# Designing a minibinder for a cupin protein, mutation by mutation

The target was a cupin type-2 domain-containing protein from Archangiaceae.

Target sequence: MMRTSLLMAVLCVSAGCARVPTVPVRYVVSSAEAPTFRISQGQGTAILLVNEETGARAASMGVLELQGGAGVAPHIHADSVEMLYVEQGEAVMAIEGQMMPVKQGDAVYIPAGVRHSAAIPDNVPSFRAVQVYVGPGPEARFRQGEPVK

Starting binder sequence: MIVRPDEEVKVYFRLWEQARKEGNKEAMEIVEKMLKAAEEGYAVNPRLTRDENGKIKSLSYEVVK

Co-folded model of the target and the binder:
């Protein structure tokens, strides 16, 4: 008659001992080496700098660059605040049904759950912004685009 | 598709930019209302006329559920 150790060995060795792996924190991230993806149907790029893959839990930070004529469809981020700092160029944003121009040097604050969209005017060569999410998560969607580097 | 809503948004943004460049605050507000209605799932039927220079002469819309 066996107390067949089958039960004991199989269950303990598998992911039953699973701890959530800790991701080592990267304090400095080089944009030259950061994952970069095409977005907006090839009309832009997203550089993913600080996020859960770099050990950040409170917020994420990246850089968006969009060419003239690019658009961002209406959407929400249910659990994340979004902030932008416009590093270069200009855009028109629609936030909670209000449309407003934004330009280099402007900061944008979008509360969690607030619908927003944007377009880059056709005559603007490029638009570049630092993008922050509090907490991280929404930026992960950019990894679905074609890798650039 | 999802691409379709993206193209519709671009139309509204272009019209709003034209209205802004023309100093046409009434048209700017109308475009904002059309965009908001479209985002809420209404079908928006705009009616736009232009003068001989292509500037906005009149803008109105109907909302259909």
């Amino acid at each position: 008659m066996m107390r067949t150790s089958l039960l004991m060995a199989v269950l303990c060795v598998s992911a039953g001992c699973a701890r959530v792996p800790t991701v080592p924190v990267r304090y400095v991230v080089s944009s030259a080496e950061a994952p970069t993806f095409r977005i907006s149907q090839g009309q832009g790029t997203a550089i993913l700098l600080v996020n859960e893959e770099t050990g950040a839990r409170a917020a994420s930070m990246g850089v968006l660059e969009l060419q003239g004529g690019a658009g961002v469809a209406p959407h929400i981020h249910a659990d994340s605040v979004e902030m932008l700092y416009v590093e270069q160029g200009e855009a028109v944003m629609a936030i909670e049904g209000q449309m407003m121009p934004v330009k280099q040097g402007d900061a944008v604050y979008i509360p969690a759950g607030v619908r927003h969209s944007a377009a880059i005017p056709d005559n603007v060569p490029s638009f570049r912004a630092v993008q922050v999410y509090v907490g991280p998560g929404p930026e992960a969607r950019f990894r679905q685009g074609e890798p650039v580097k | 598709m999802i691409v379709r809503p993206d193209e519709e948004v671009k139309v509204y943004f272009r019209l709003w930019e034209q209205a802004r460049k023309e100093g046409n605050k009434e048209a700017m507000e109308i475009v904002e209302k059309m965009l908001k209605a479209a985002e809420e799932g209404y079908a928006v039927n705009p009616r736009l006329t232009r003068d001989e220079n292509g500037k906005i002469k009149s803008l109105s819309y109907e909302v259909v559920k």

All structures and binding outcomes described here were computed rather than measured.

## 1. E to Y at position 39

The first candidate changed the binder's E to Y at position 39, and was predicted to bind more weakly than the starting design. The glutamate, on the second helix, had rested against the target's P74 and R115. With tyrosine, the binder could not be placed reliably. A bulky, neutral ring may have been a poor substitute for a negative charge beside arginine. The starting design remained the current lead.

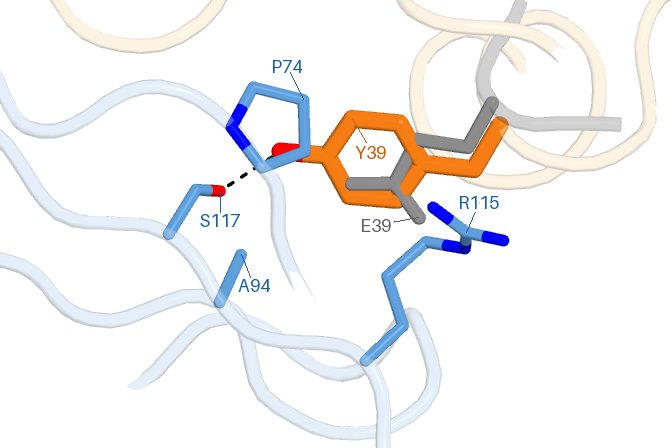
E to Y at position 39, with the old side chain in gray, the new one in orange and target residues P74, A94, R115 and S117 in blue. Only one of the repeated predictions is pictured each time, with dashes for its possible hydrogen bonds; some don't hold up in repeat predictions, and the text doesn't count them.

## 2. Mutations at positions 13, 32 and 45

This candidate combined F to H at position 13, E to L at position 32 and N to E at position 45. On this prediction, the trio would make binding weaker, so it was dropped.

The binder's F13 had covered a largely nonpolar target patch including V92, A94, M99 and A119. Its E32 had hydrogen-bonded to the backbone of target M99, while its N45 had no consistent contact. Histidine is more polar than phenylalanine, and leucine's side chain cannot form hydrogen bonds. Either could have hurt, but no dependable complex emerged to suggest which.

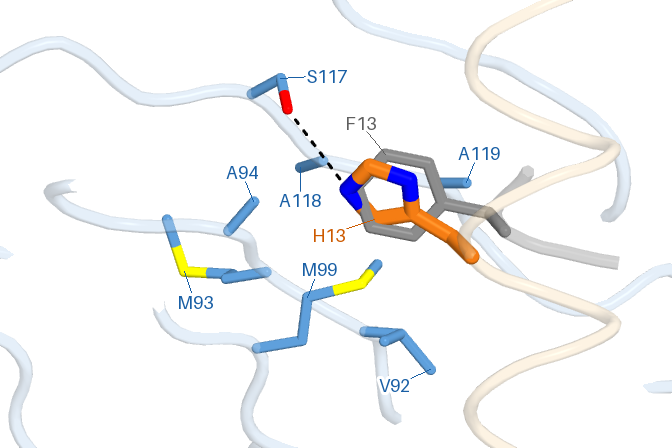
F to H at position 13, shown with target residues including V92, A94, M99 and A119.

## 3. F to V at position 13

Changing F to V at position 13 was modelled as a probable improvement, and this candidate became the current lead. Valine kept the contacts with target V92, M99 and A119 but gave up M93, A94, S117 and A118. Elsewhere on the first helix, binder D6 and K10 gained contact with target G71, and binder V9 reached target A118. The smaller side chain may have let the whole helix settle closer to the target's strands.

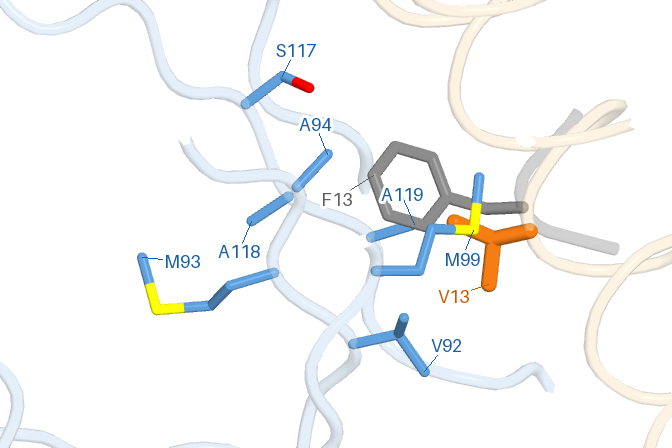
F to V at position 13, shown with target residues including V92, M99, A118 and A119.

## 4. Mutations at positions 4, 6 and 10

Next came R to E at position 4, D to P at position 6 and K to G at position 10. In predicted binding, this was a large step backward from the current lead.

Binder R4 had grazed target Q41, binder D6 had lain against target G71 and A73, and binder K10 had hydrogen-bonded to the backbone of target G69. The candidate had no trustworthy bound position. Proline and glycine can both destabilize helices, so the damage may have gone beyond lost contacts.

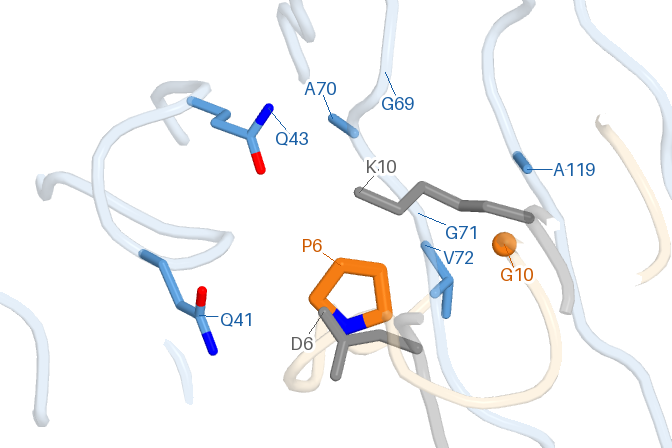
D to P at position 6 and K to G at position 10, shown with target residues including G69, A70 and G71.

## 5. E to D at position 39

Changing E to D at position 39 left predicted affinity about the same. The shorter aspartate kept its contact with target R115 but lost P74 and a hydrogen bond to S117, while binder L35 picked up target G97. Keeping a negative charge near the arginine may have mattered more than reach. The current lead retained glutamate.

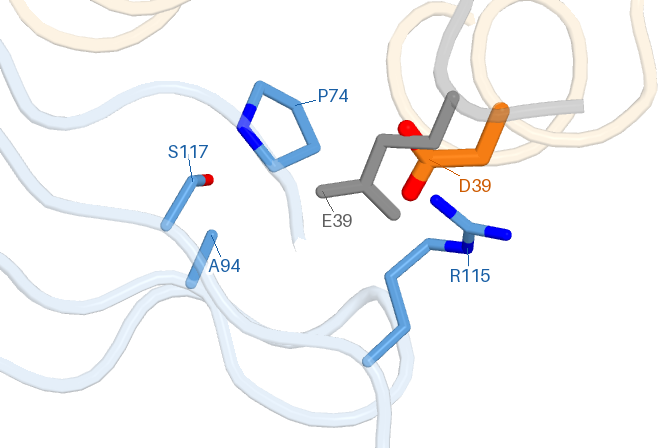
E to D at position 39, shown with target P74, A94, R115 and S117.

## 6. P to F at position 5

A candidate with P to F at position 5 was built from the current lead, and was predicted to be much the weaker binder. Proline, at the start of the first helix, had only brushed target A73 and P74. With phenylalanine, the binder's placement became uncertain. There may have been too little room for the ring, or proline's rigid backbone may have helped start the helix.

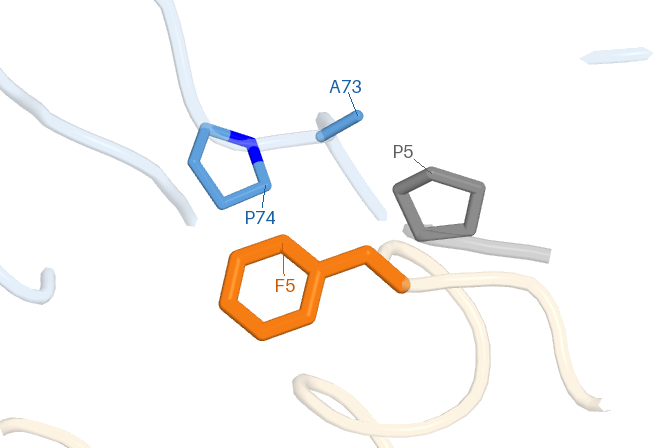
P to F at position 5, shown with target A73 and P74.

## 7. E to S at position 32

According to the prediction, E to S at position 32 would weaken binding. Glutamate had lain along target Q98 and M99 and hydrogen-bonded to the M99 backbone. Serine made only glancing contact with target G97 and M99. Although it can form hydrogen bonds, it was probably too short to make this one, and glutamate stayed.

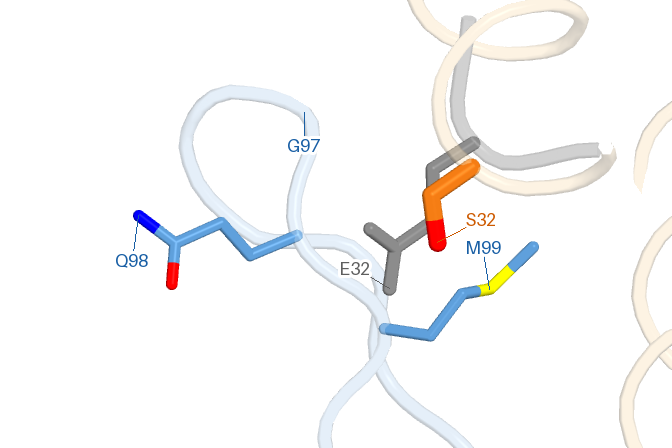
E to S at position 32, shown with target G97, Q98 and M99.

## 8. Mutations at positions 4, 12 and 14

This candidate carried R to G at position 4, Y to N at position 12 and R to F at position 14. The computed verdict was a probable impairment, and a large one.

Binder R4 and Y12 had only skimmed target Q41 and M99, respectively, but binder R14 had formed a salt bridge with target D122. Losing that charge pair was a plausible cause, though simultaneous mutations and the lack of a reliable complex left the blame unsettled.

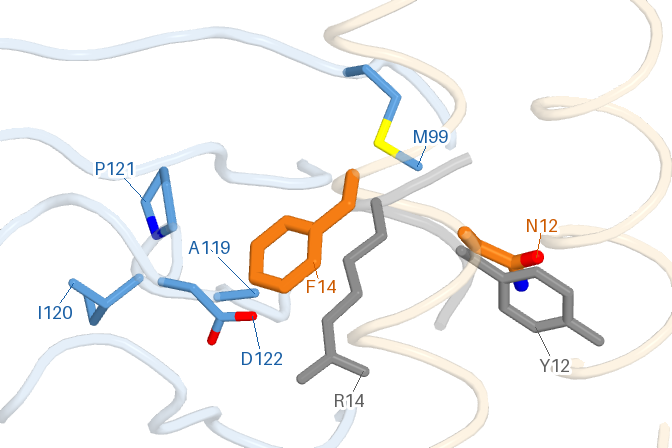
R to F at position 14 and Y to N at position 12, shown with target residues including M99, P121 and D122.

## 9. D to L at position 6

In terms of modelled binding, D to L at position 6 was a step back from the current lead. Leucine still met target G71 but traded A73 for V72. Meanwhile, binder V9, K10 and E39 lost their contacts with target A118, G71 and P74, respectively. The bulkier side chain may have nudged the binder out of its close fit.

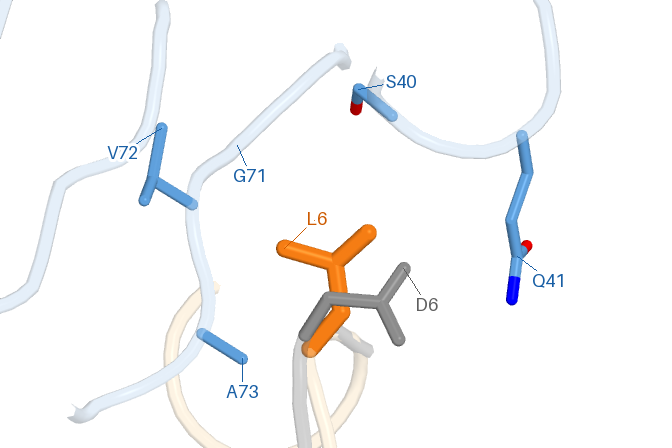
D to L at position 6, shown with target residues including G71, V72 and A73.

## 10. E to M at position 17

Changing E to M at position 17 increased the binder's predicted affinity. Glutamate had touched only target V92, whereas methionine reached both V92 and P121. A flexible, hydrophobic side chain probably suited these nonpolar neighbors better than a charged one. This candidate, carrying both V13 and M17, became the current lead.

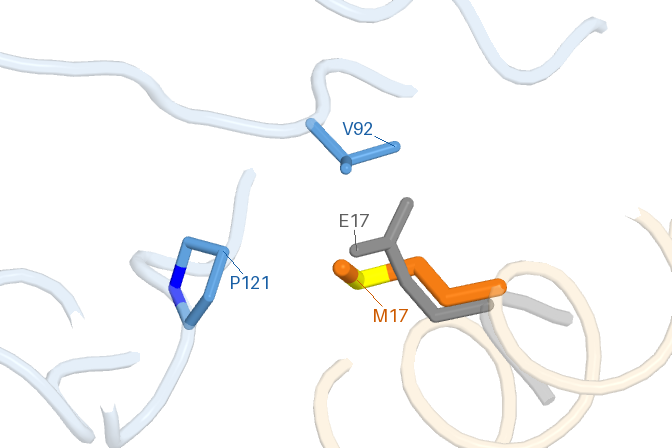
E to M at position 17, shown with target V92 and P121.

## 11. P to V at position 5

Built from the new lead, the candidate with P to V at position 5 was predicted to be the weaker binder. Valine sat more fully against target A73 and P74 than proline had, so the contacts alone did not explain the loss. Proline's effect on backbone shape may have been worth more than the added contact.

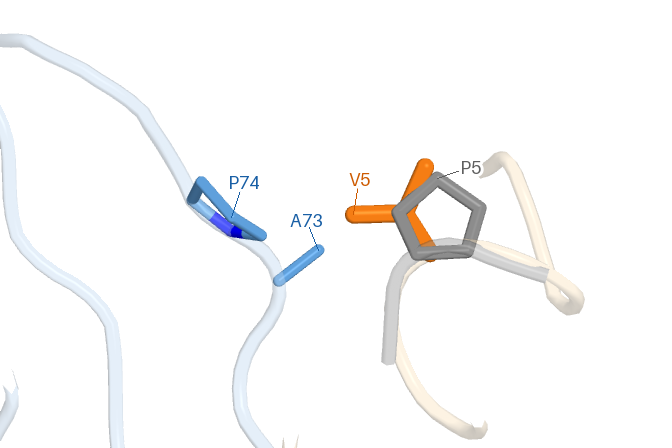
P to V at position 5, shown with target A73 and P74.

## 12. E to D at position 39, alongside M17

The mutation of E to D at position 39 returned, now in a binder carrying M17. On this prediction, it would make essentially no difference to binding. Aspartate again held on to target R115 and let go of P74, while binder L35 gained target G97. Either acidic residue seemed adequate, and the current lead stayed as it was.

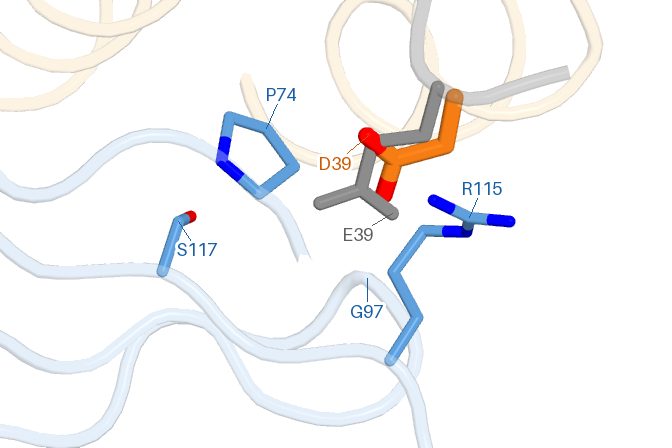
E to D at position 39, shown with target P74, G97, R115 and S117.

## 13. P to W at position 5

Changing P to W at position 5 was modelled as a probable severe impairment. Tryptophan made fuller contact with target A73 and P74, but binder V9 lost its contact with target S117. Both aromatic replacements had cost more than valine, suggesting that bulk here added to the price of removing proline.

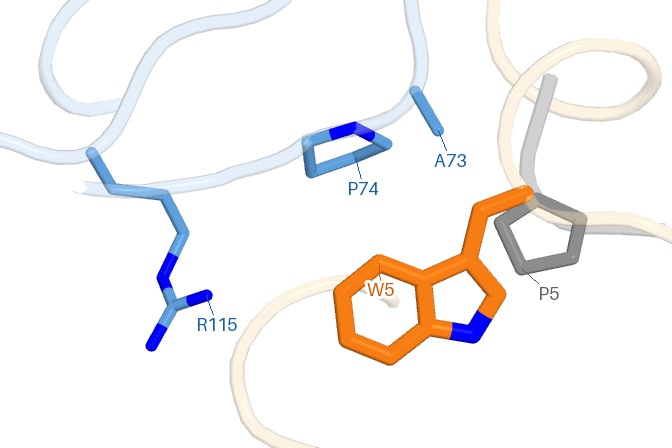
P to W at position 5, shown with target A73, P74 and R115.

## 14. Y to F at position 12

For predicted binding, Y to F at position 12 was neither a gain nor a loss. Both rings only grazed target M99, so tyrosine's hydroxyl appeared to contribute little. Binder L35 gained contacts with target A94 and G97 without evident benefit, and the current lead kept tyrosine.

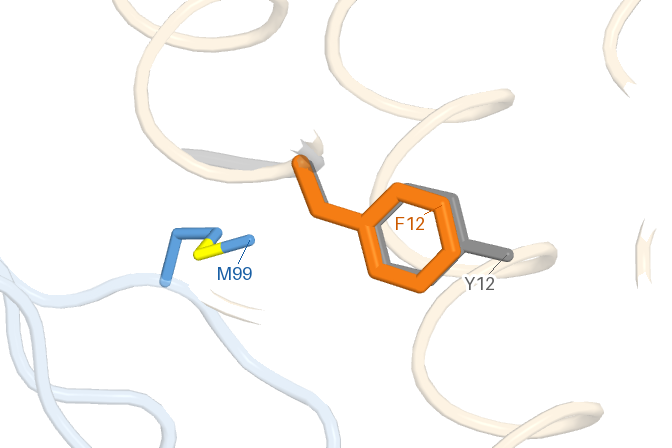
Y to F at position 12, shown with target M99.

## 15. Mutations at positions 13, 17 and 35

Together, V to F at position 13, M to E at position 17 and L to Q at position 35 sharply decreased predicted affinity, and none was kept.

Phenylalanine regained its broad footprint, but the binder shifted. Despite some new contacts elsewhere, its D6 lost target A73 and its V9 lost target S117 and A118. Binder E17 sat near the like-charged target E90, replacing methionine's nonpolar contacts with a possible repulsion. Binder Q35 touched target M99, as leucine had. Undoing the two earlier gains was the likeliest explanation.

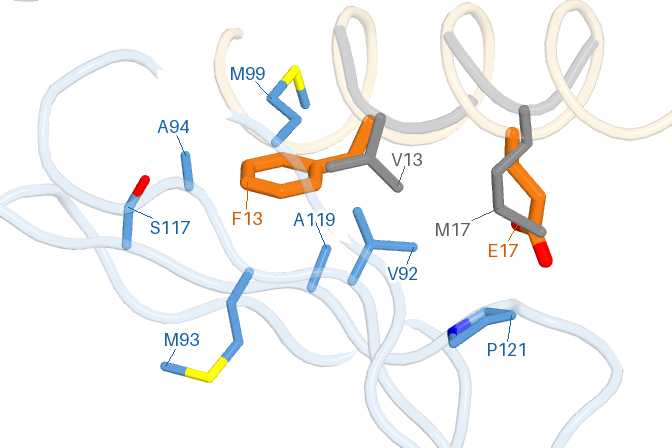
V to F at position 13 and M to E at position 17, shown with target residues including V92, M99, A119 and P121.

## 16. Mutations at positions 4, 9 and 10

This candidate added R to Q at position 4, V to E at position 9 and K to Q at position 10 to the current lead. It was predicted to be by far the weaker binder.

In the lead, binder R4 had hydrogen-bonded to target Q41, and binder K10 to the backbone of target G69. Binder V9 had nestled against target P74, S117 and A118. No convincing bound arrangement emerged for the candidate. Burying a charge in valine's place may have been costly, but that mutation was never tested alone.

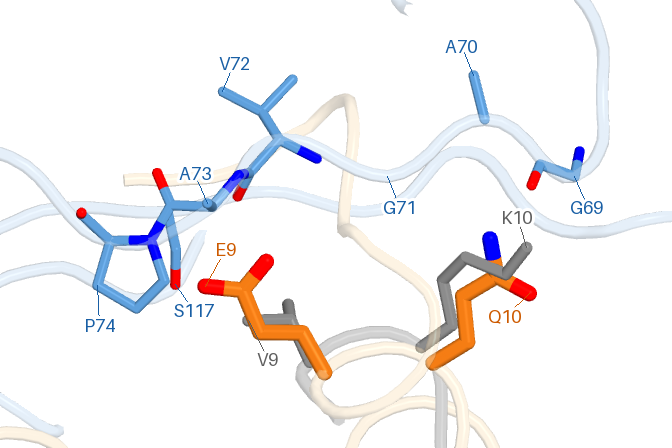
V to E at position 9 and K to Q at position 10, with the candidate laid onto the earlier design's pose beside target residues including G69, G71, P74 and S117.

## 17. Mutations at positions 10, 35 and 58

This candidate combined K to V at position 10, L to Q at position 35 and S to K at position 58. On this prediction, the set would make binding stronger, and it became the current lead.

Binder V10 gave up lysine's contacts with target G69, A70 and G71, including the hydrogen bond, and met A119 instead. Binder Q35 kept target M99, added A94 and G97, and hydrogen-bonded to S117. Position 58 had no consistent target contact before or after. Elsewhere, binder E39 gained a hydrogen bond to the backbone of target G97, while binder V9 lost target P74.

The contacts pointed toward positions 10 and 35, but neither could be credited alone. Q35 had also appeared in candidate 15 without its hydrogen bond, so any benefit probably depended on how the binder sat.

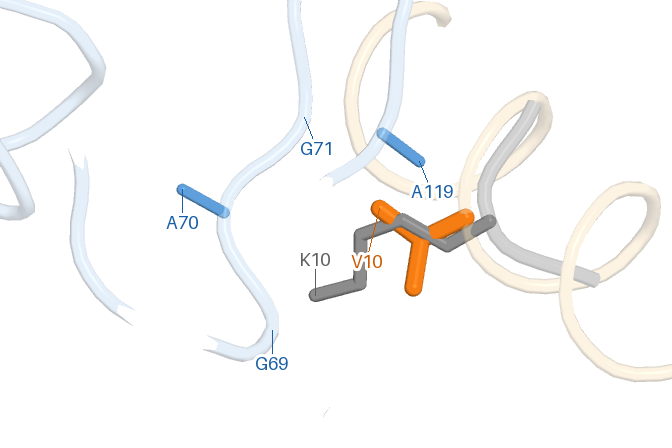
K to V at position 10, shown with target G69, A70, G71 and A119.

## What this target wants from a binder

Candidate 17 was the best design overall, with a confidently modelled interface and far better predicted binding than the start. It carried K to V at position 10, F to V at position 13, E to M at position 17, L to Q at position 35 and S to K at position 58.

Final binder sequence: MIVRPDEEVVVYVRLWMQARKEGNKEAMEIVEKMQKAAEEGYAVNPRLTRDENGKIKKLSYEVVK

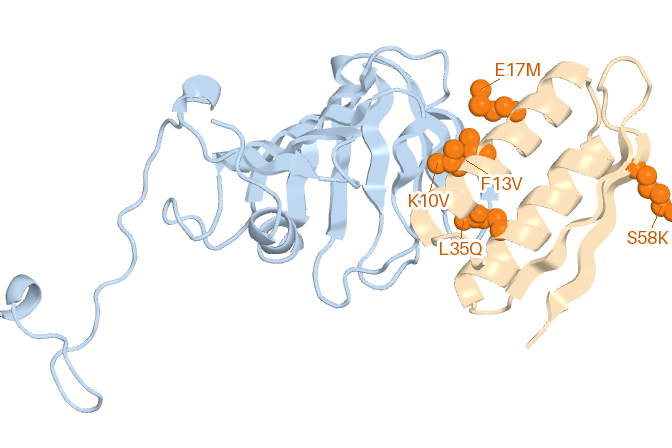
The whole final complex, with the target in pale blue, the binder in pale orange and the side chains that differ from the start as orange spheres.

On the binder's first helix, the predictions favored modestly sized nonpolar side chains. The clearest evidence was for valine at position 13, against target V92, M99 and A119, and methionine at position 17, against target V92 and P121. Binder V9, V10 and W16 completed that face, flanked by binder D6 against target G71 and A73 and by a salt bridge from binder R14 to target D122. Of these supporting residues, only D6 was tested alone.

On the second helix, the predictions favored polar side chains: a glutamate at position 32, long enough to reach the backbone of target M99, and either acidic residue at position 39 beside target R115. Glutamine at position 35, bonding to target S117, suited the final combination.

The predictions argued against replacing proline at position 5, adding bulk at position 6, shortening position 32, or placing aromatic rings at positions 13 and 39. Less certainly, they disfavored a charge at position 9 and the loss of arginine at position 14. Throughout, they tended to favor side chains that let both helices sit close to the target, even when a larger one touched more of it.